Q: The target is the DUF6314 domain-containing protein from Aplanochytrium stocchinoi.

Target sequence: MGDVFKLKQSLFAVLKGQWRFSRRVFHIDGTPMGSVEDAVATFSSPKDSNLECSSSSPNAFASECFNKPKLLYREQGEMIMPNKDRTKLKFYREYLYKFSSDTEADVYFYQPGNESEHLKFFHHVGVNDEGINCTEHLCIADIYKVDMKFLSEEKLSMKWRVKGPQKDYAIETLMVKEKKSNSG

Starting minibinder: MTKEEAMKELRERAKKGKAISVLIIPDGSPLANFEEGGDSAFVEIEKELVKSKEKLVELLKQAHRMFFGEPSEKVLKQIEEEAEKYIEEVKNQ

Predicted complex (target, then binder):
Amino acid sequence: MGDVFKLKQSLFAVLKGQWRFSRRVFHIDGTPMGSVEDAVATFSSPKDSNLECSSSSPNAFASECFNKPKLLYREQGEMIMPNKDRTKLKFYREYLYKFSSDTEADVYFYQPGNESEHLKFFHHVGVNDEGINCTEHLCIADIYKVDMKFLSEEKLSMKWRVKGPQKDYAIETLMVKEKKSNSG
Amino acid sequence: MTKEEAMKELRERAKKGKAISVLIIPDGSPLANFEEGGDSAFVEIEKELVKSKEKLVELLKQAHRMFFGEPSEKVLKQIEEEAEKYIEEVKNQ
């Protein structure tokens, strides 16, 4: 059993902010499917929605704490094709994190035009003394399994394995948190 | 924002800029994914990269692979149709 980095802050506090990341996508046999270099990911408060529920909703306890802390995850950058020309395409994708405790979050798919409270559940993330535990996601016949690991409060490794009847590939992402300039 | 407004905005971005904005969906109907809140990703393809239907199909297949793996036959057919439609629209400008 290797060393497990223990967070000194809540999961919400560690994640909140701006991160830079790289990513490799490849078939399980090692064949490259593409990559992402030096892209940006942000966990930010969803200021355009429901931000005032905590201040303008004095009976939040009666609503069963539906004002749980939330972070909108947005990643954006350029994907690099595994061809000779290294063709680049810009992309972005978003997920919504809802935190049920200092150590637990549910992650939901997020799409433009579907910002309702009935977002589709993706997977669960939990942090304990043994590390990060993530639930698997089953999409029809495909199984999504992620292994998340904090290397430090400023470095996060995410390794996805996606397995189905016609696919078997991995996504490896390394995220490094940007430090805010105190002189700025 | 409604799903119809979102799709209209994507089409307008594609017409105004140097790039095509494409919504990539893993499998099934785009409308079903919007209503159910399923997974998706947005990709911008520089118009300079698109010289033929075959090239656009290649780019869309690769983008799909990056997010969702190998496209199903249904998705491949949709990619072919969207690529052909785009090329015809460019020829009519």

A: Every structure and binding verdict here comes from computation rather than experiment.

Q: Binder residue E70, in a loop, grazes the target's Q166 and K167. Estimate whether E70K improves, impairs, or maintains binding.

A: It likely maintains binding. K70 only brushes Q166, and the binder's G69 loses its backbone hydrogen bond to target Y169. Such slight contact may explain why reversing the charge matters little. The starting design remains the parent sequence.

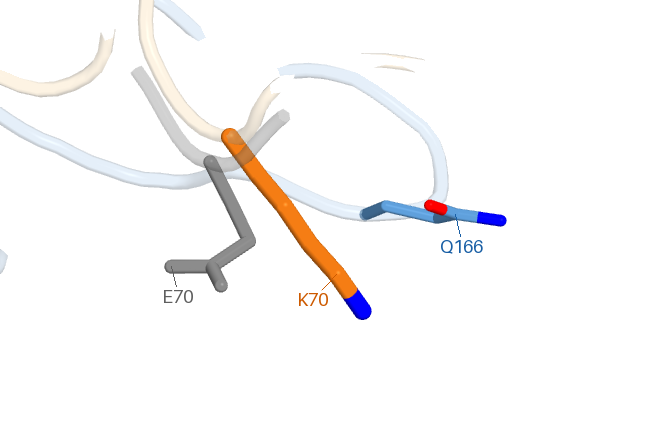
E70K near target Q166, with the old side chain in gray, the new one in orange and target residues in blue. Here and below, any dashes link polar atoms that lie close in one sampled model; the text goes by what most predictions agree on, which may be fewer bonds.

Q: The binder's G38, in a loop, hydrogen-bonds through its backbone to target Q111. Is G38L harmful or helpful?

A: Harmful, according to the prediction. The binder no longer has a reliable placement on the target. Glycine allows backbone angles that other residues resist, and the loop may need that freedom. The swap is dropped.

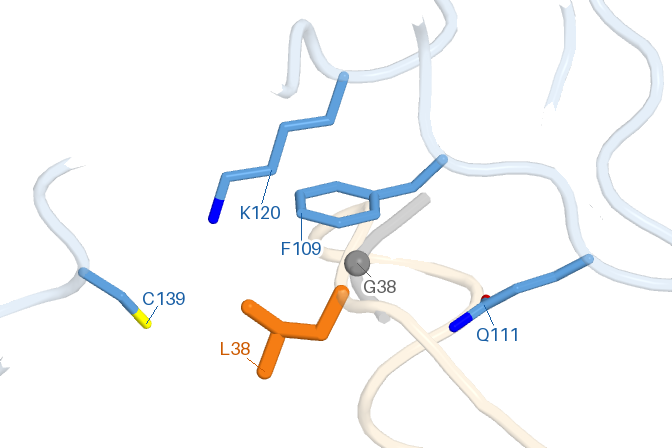
G38L laid onto the earlier design's pose, with target F109, Q111, K120 and C139.

Q: V43, on the binder's third strand, rests against target L89. If I introduce V43A, does binding go down?

A: Yes, predicted binding drops, and how the two proteins meet becomes uncertain. Alanine probably offers too little hydrophobic surface to cover L89, and it favors strands less than valine does. V43 stays.

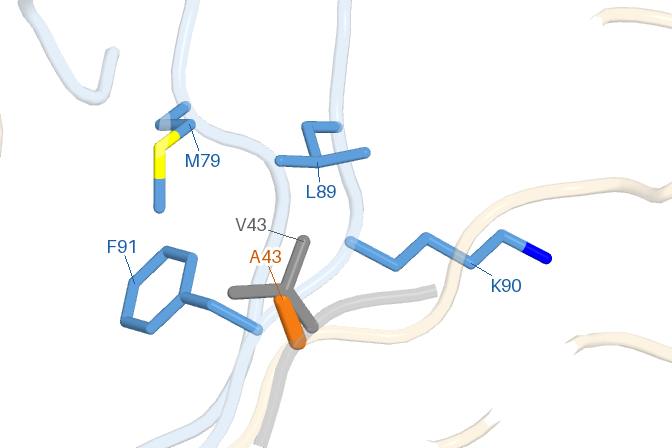
V43A with target M79, L89, K90 and F91.

Q: E35, on the binder's second strand, has no consistent target contact. E35P: good idea or bad idea for binding?

A: Neither, really. Predicted binding holds steady, with P35 just reaching target K120. Proline often disrupts strands, but this position seems to tolerate it. The parent sequence is unchanged.

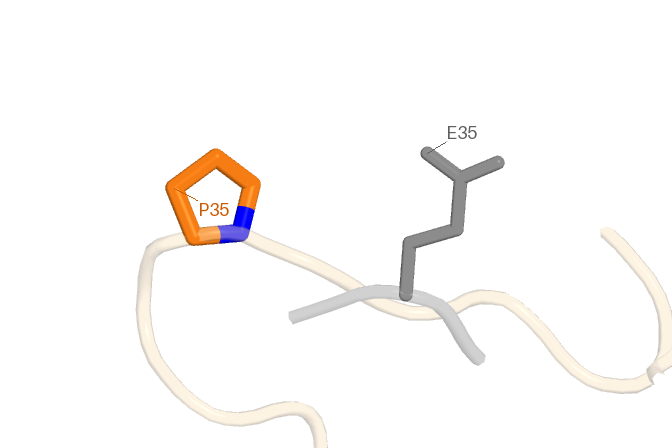
E35P with the old binder laid onto the new pose, and no target residue close enough to draw.

Q: I25, on the binder's first strand, also lacks a steady partner on the target. Does I25L confer improved recognition?

A: Yes, predicted recognition improves. L25 has no steady partner either, but the binder's D39 gains a salt bridge with target R93. The differently branched side chain may adjust the binder's own packing and so reposition D39. I25L joins the parent sequence.

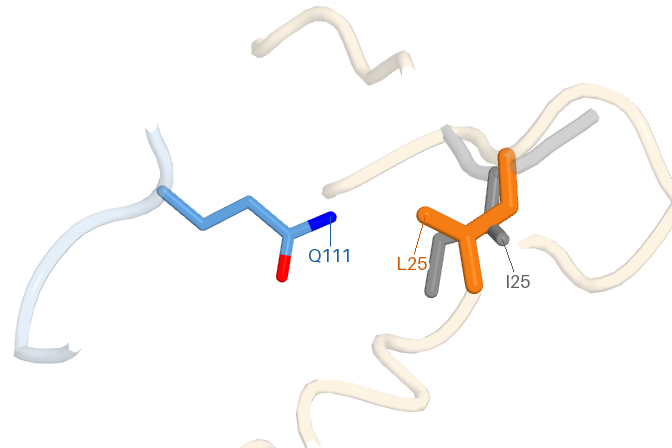
I25L with target Q111.

Q: In this parent sequence, the binder's E70 lightly touches target H27 and Q166. Could E70S give a tighter hold?

A: No, the modelled hold is looser. S70 nestles against Q166 and hydrogen-bonds to its backbone, and the whole binder shifts. Binder E46 gains a salt bridge with target K90 and binder L59 meets T87, while binder M66 leaves S35. The shift may cost more than the new contacts repay, so E70 stays.

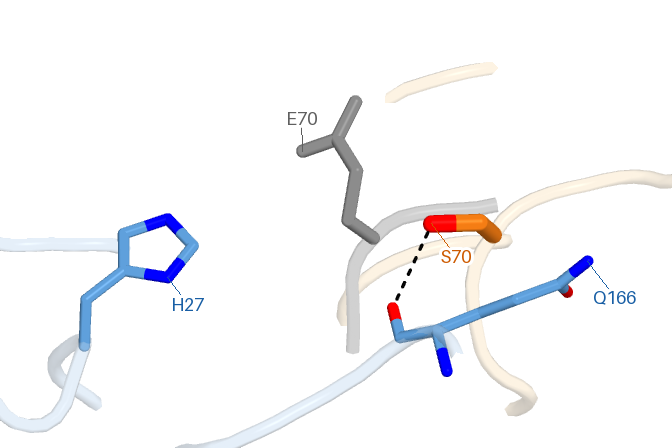
E70S with target H27 and Q166.

Q: Back to the binder's V43, which lies against target L89. Estimate the effect of V43E on binding.

A: It likely impairs binding severely, and no dependable bound arrangement emerges. A charge pressed against leucine would give up water without gaining a polar partner, which could explain the loss. The swap is discarded.

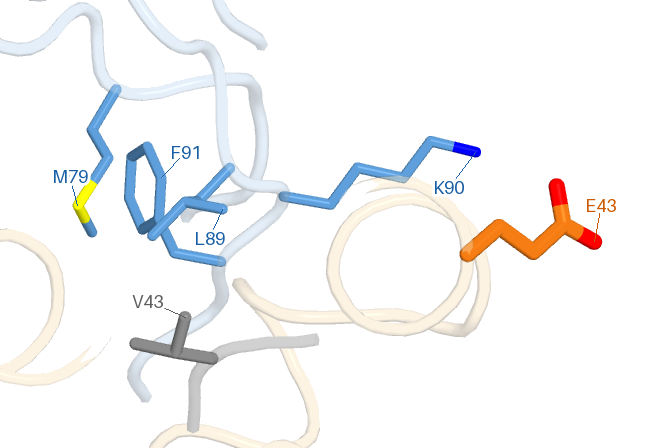
V43E laid onto the earlier design's pose, with target M79, L89, K90 and F91.

Q: R13, in the binder's first helix, makes no lasting contact with the target. Does R13M harm or help?

A: It harms predicted binding. M13 makes no lasting contact either, so the interface contacts don't explain the result. R13 is kept.

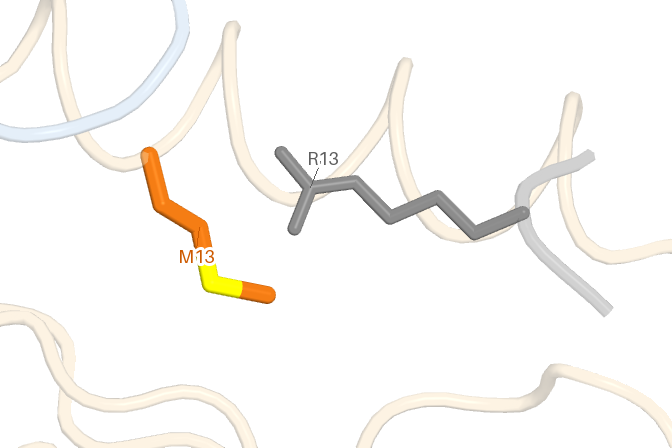
R13M with the old binder laid onto the new pose, and no target residue near enough to show.

Q: The binder's E70 still skims target H27 and Q166. If I put in E70M, does binding fall?

A: Yes, it is expected to fall. M70 presses on Q166 and the binder shifts again. Binder I20 meets target Q111 and E46 pairs with K90, but binder I45, M66 and F67 lose their packing against L89, S35 and R93, respectively. Both uncharged replacements engage Q166 and move the binder, whereas glutamate and lysine stay at the fringe, which seems to suit this position. E70 remains.

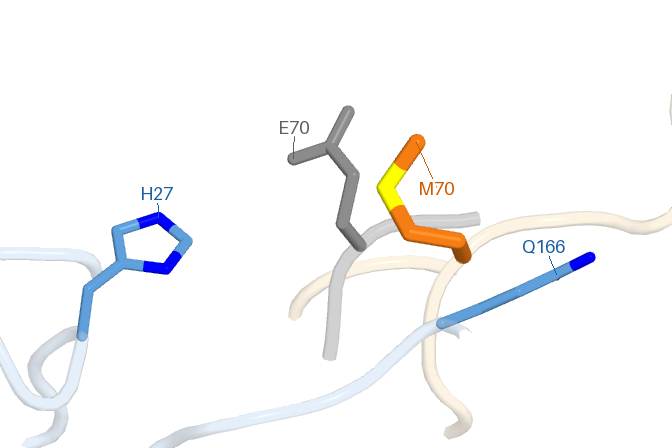
E70M with target H27 and Q166.

Q: A41, on the binder's third strand, makes glancing contact with target Y92 and R93. Is A41N a good idea or a bad one?

A: A bad one; predicted binding drops sharply, and the binder's position becomes unclear. The neighboring F42 pairs backbone to backbone with target Y92, and a larger, polar side chain may disturb that close fit. Alanine stays.

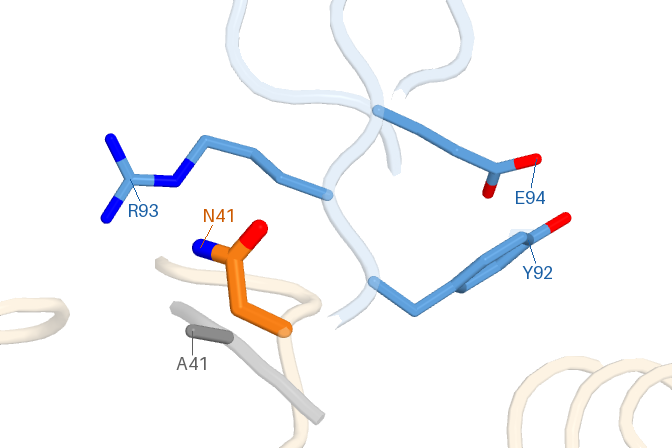
A41N with target Y92, R93 and E94.

Q: Next door, the binder's S40 now only grazes target R93. Does S40D improve recognition of the target?

A: No, computed recognition is far worse, with no convincing docked structure. Aspartate might seem a natural partner for arginine, but the binder's D39 already pairs with R93. A second negative charge, on a residue poorly suited to strands, may unsettle this stretch. S40 is retained.

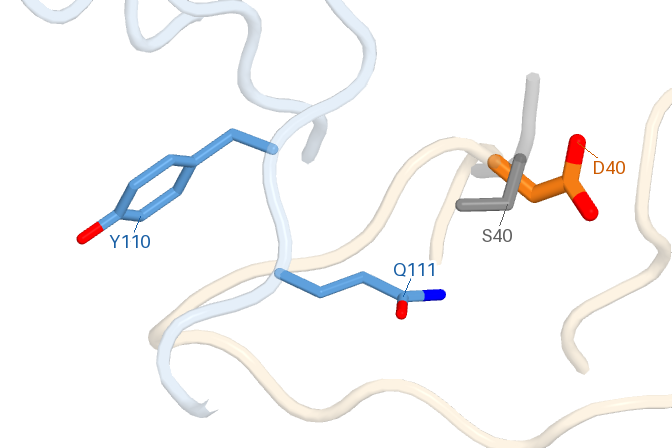
S40D with target Y110 and Q111.

Q: The binder's G38 now sits in faint contact with target F109 and K120. Could G38N tighten the hold?

A: No, the predicted hold loosens. N38 merely brushes F109 and Q111. With both a greasy and a polar replacement faring worse, the loop probably benefits from glycine's small size or flexibility. The parent sequence keeps G38.

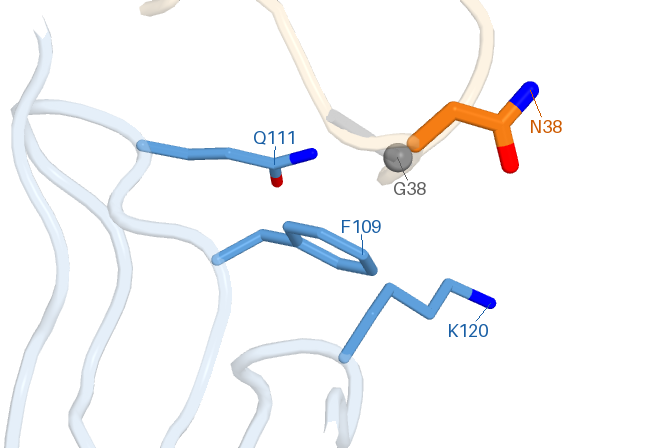
G38N with target F109, Q111 and K120.

Q: Consider the binder's V43 again, set against target L89. What is your estimate for V43T?

A: It likely impairs binding heavily, leaving the complex poorly defined. Threonine has nearly valine's shape, with a hydroxyl in place of one methyl, so polarity is the probable cause. That fits the pattern here: shrinking to alanine hurts, and both polar swaps hurt badly. Valine stays.

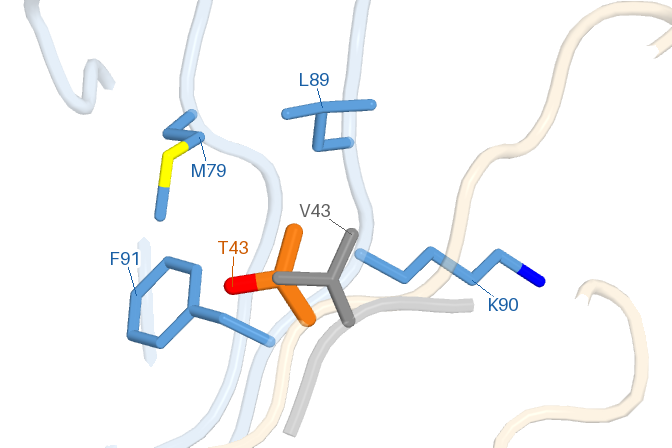
V43T with target M79, L89, K90 and F91.

Q: L49, in a binder loop, lightly touches target T87 and L89. Is L49M harmful or helpful?

A: Very helpful, in the prediction. M49 makes only light contact with T87, K88 and L89. Elsewhere, binder R11 gains a salt bridge with target E94, and binder E36 gains one with K167, though it also comes near the like-charged D142. Flexible methionine may let the binder settle differently, but its own contacts don't explain so large a gain. L49M is carried forward.

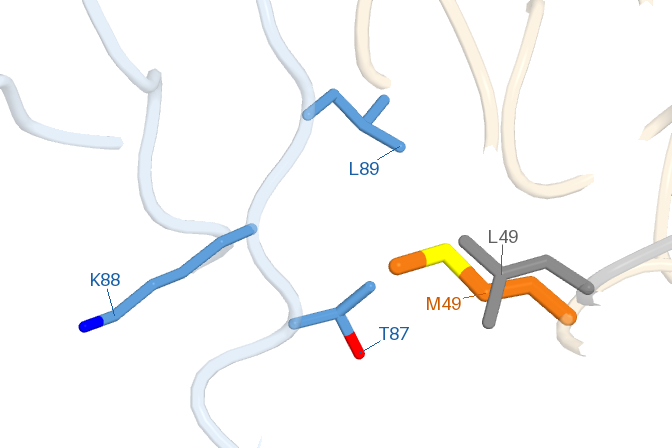
L49M with target T87, K88 and L89.

Q: D39, on the binder's third strand, forms a salt bridge with target R93, hydrogen-bonds to Y95 and leans on Y95 and F109. Does binding go down with D39E?

A: No, it is predicted to hold steady. E39 keeps all those interactions and also lies along R93. The acidic group seems to do the work, and either chain length can deliver it. The parent sequence retains D39.

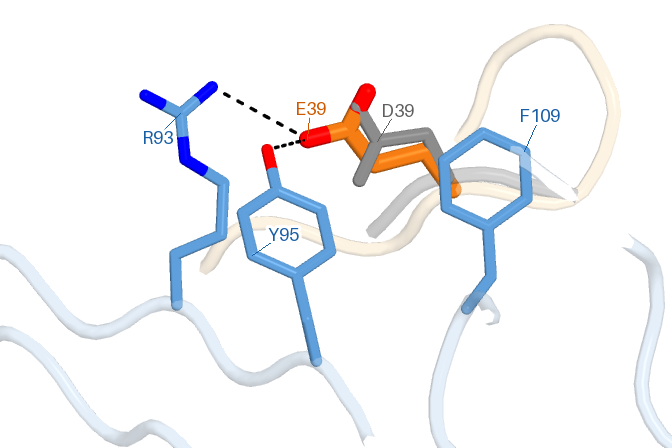
D39E with target R93, Y95 and F109.

Q: L59, in the binder's second helix, just reaches target T87 and L89. L59F: good or bad for binding?

A: Neither; modelled binding stays about the same. F59 sits more fully against both residues, so there appears to be room for a ring, but the added contact brings no clear benefit. L59 stays.

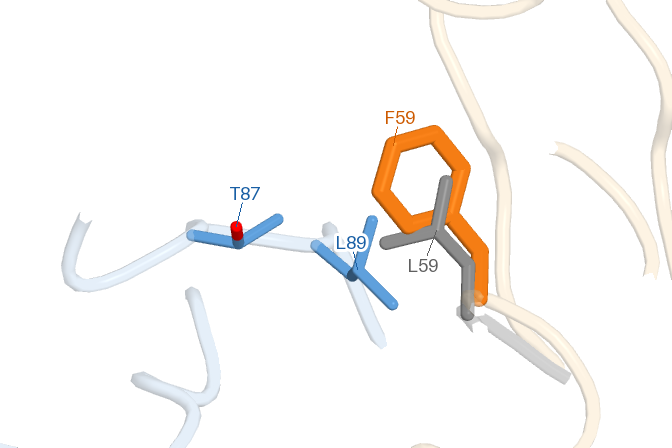
L59F with target T87 and L89.

Q: Which design comes out best overall?

A: The one carrying I25L and L49M. It is predicted to bind far better than the starting design, with a confidently modelled interface.

Final sequence: MTKEEAMKELRERAKKGKAISVLILPDGSPLANFEEGGDSAFVEIEKEMVKSKEKLVELLKQAHRMFFGEPSEKVLKQIEEEAEKYIEEVKNQ

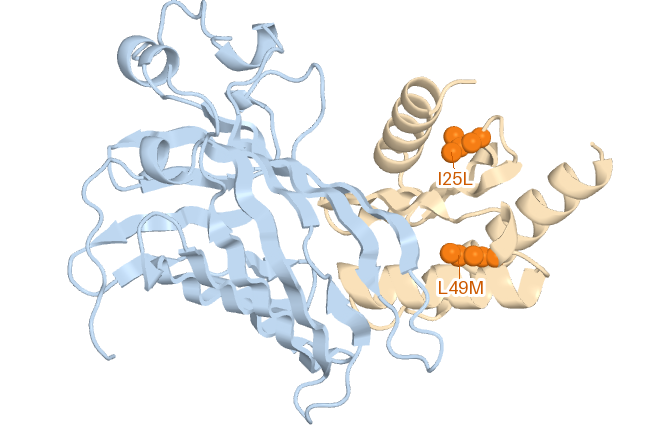
The final complex, with the target in pale blue, the binder in pale orange and the side chains that differ from the start as orange spheres.

Q: What does this target want from a binder?

A: The predictions favor a binder strand that pairs with the target's own, through backbone hydrogen bonds from binder F42 to Y92 and from E44 to K90. Along it, they favor a small alanine at 41, hydrophobic valine at 43 against target L89, serine over aspartate at 40, and glycine just before the strand at 38. Either acidic residue at 39 can engage target R93 and Y95.

Further hydrophobic contact comes from binder I45 on L89, M66 on V25 and M79, and F67 on M79 and F91, while R11 and E36 form salt bridges with target E94 and K167. These positions were not varied, so their side-chain preferences are less certain.

The predictions also favor leucine at binder position 25 and methionine at 49, probably through indirect effects, and arginine over methionine at 13. They argue against smaller or polar side chains at 43, added bulk at 38 or 41, and serine or methionine at 70, where closer contact with target Q166 accompanies a shifted binder and weaker predicted binding.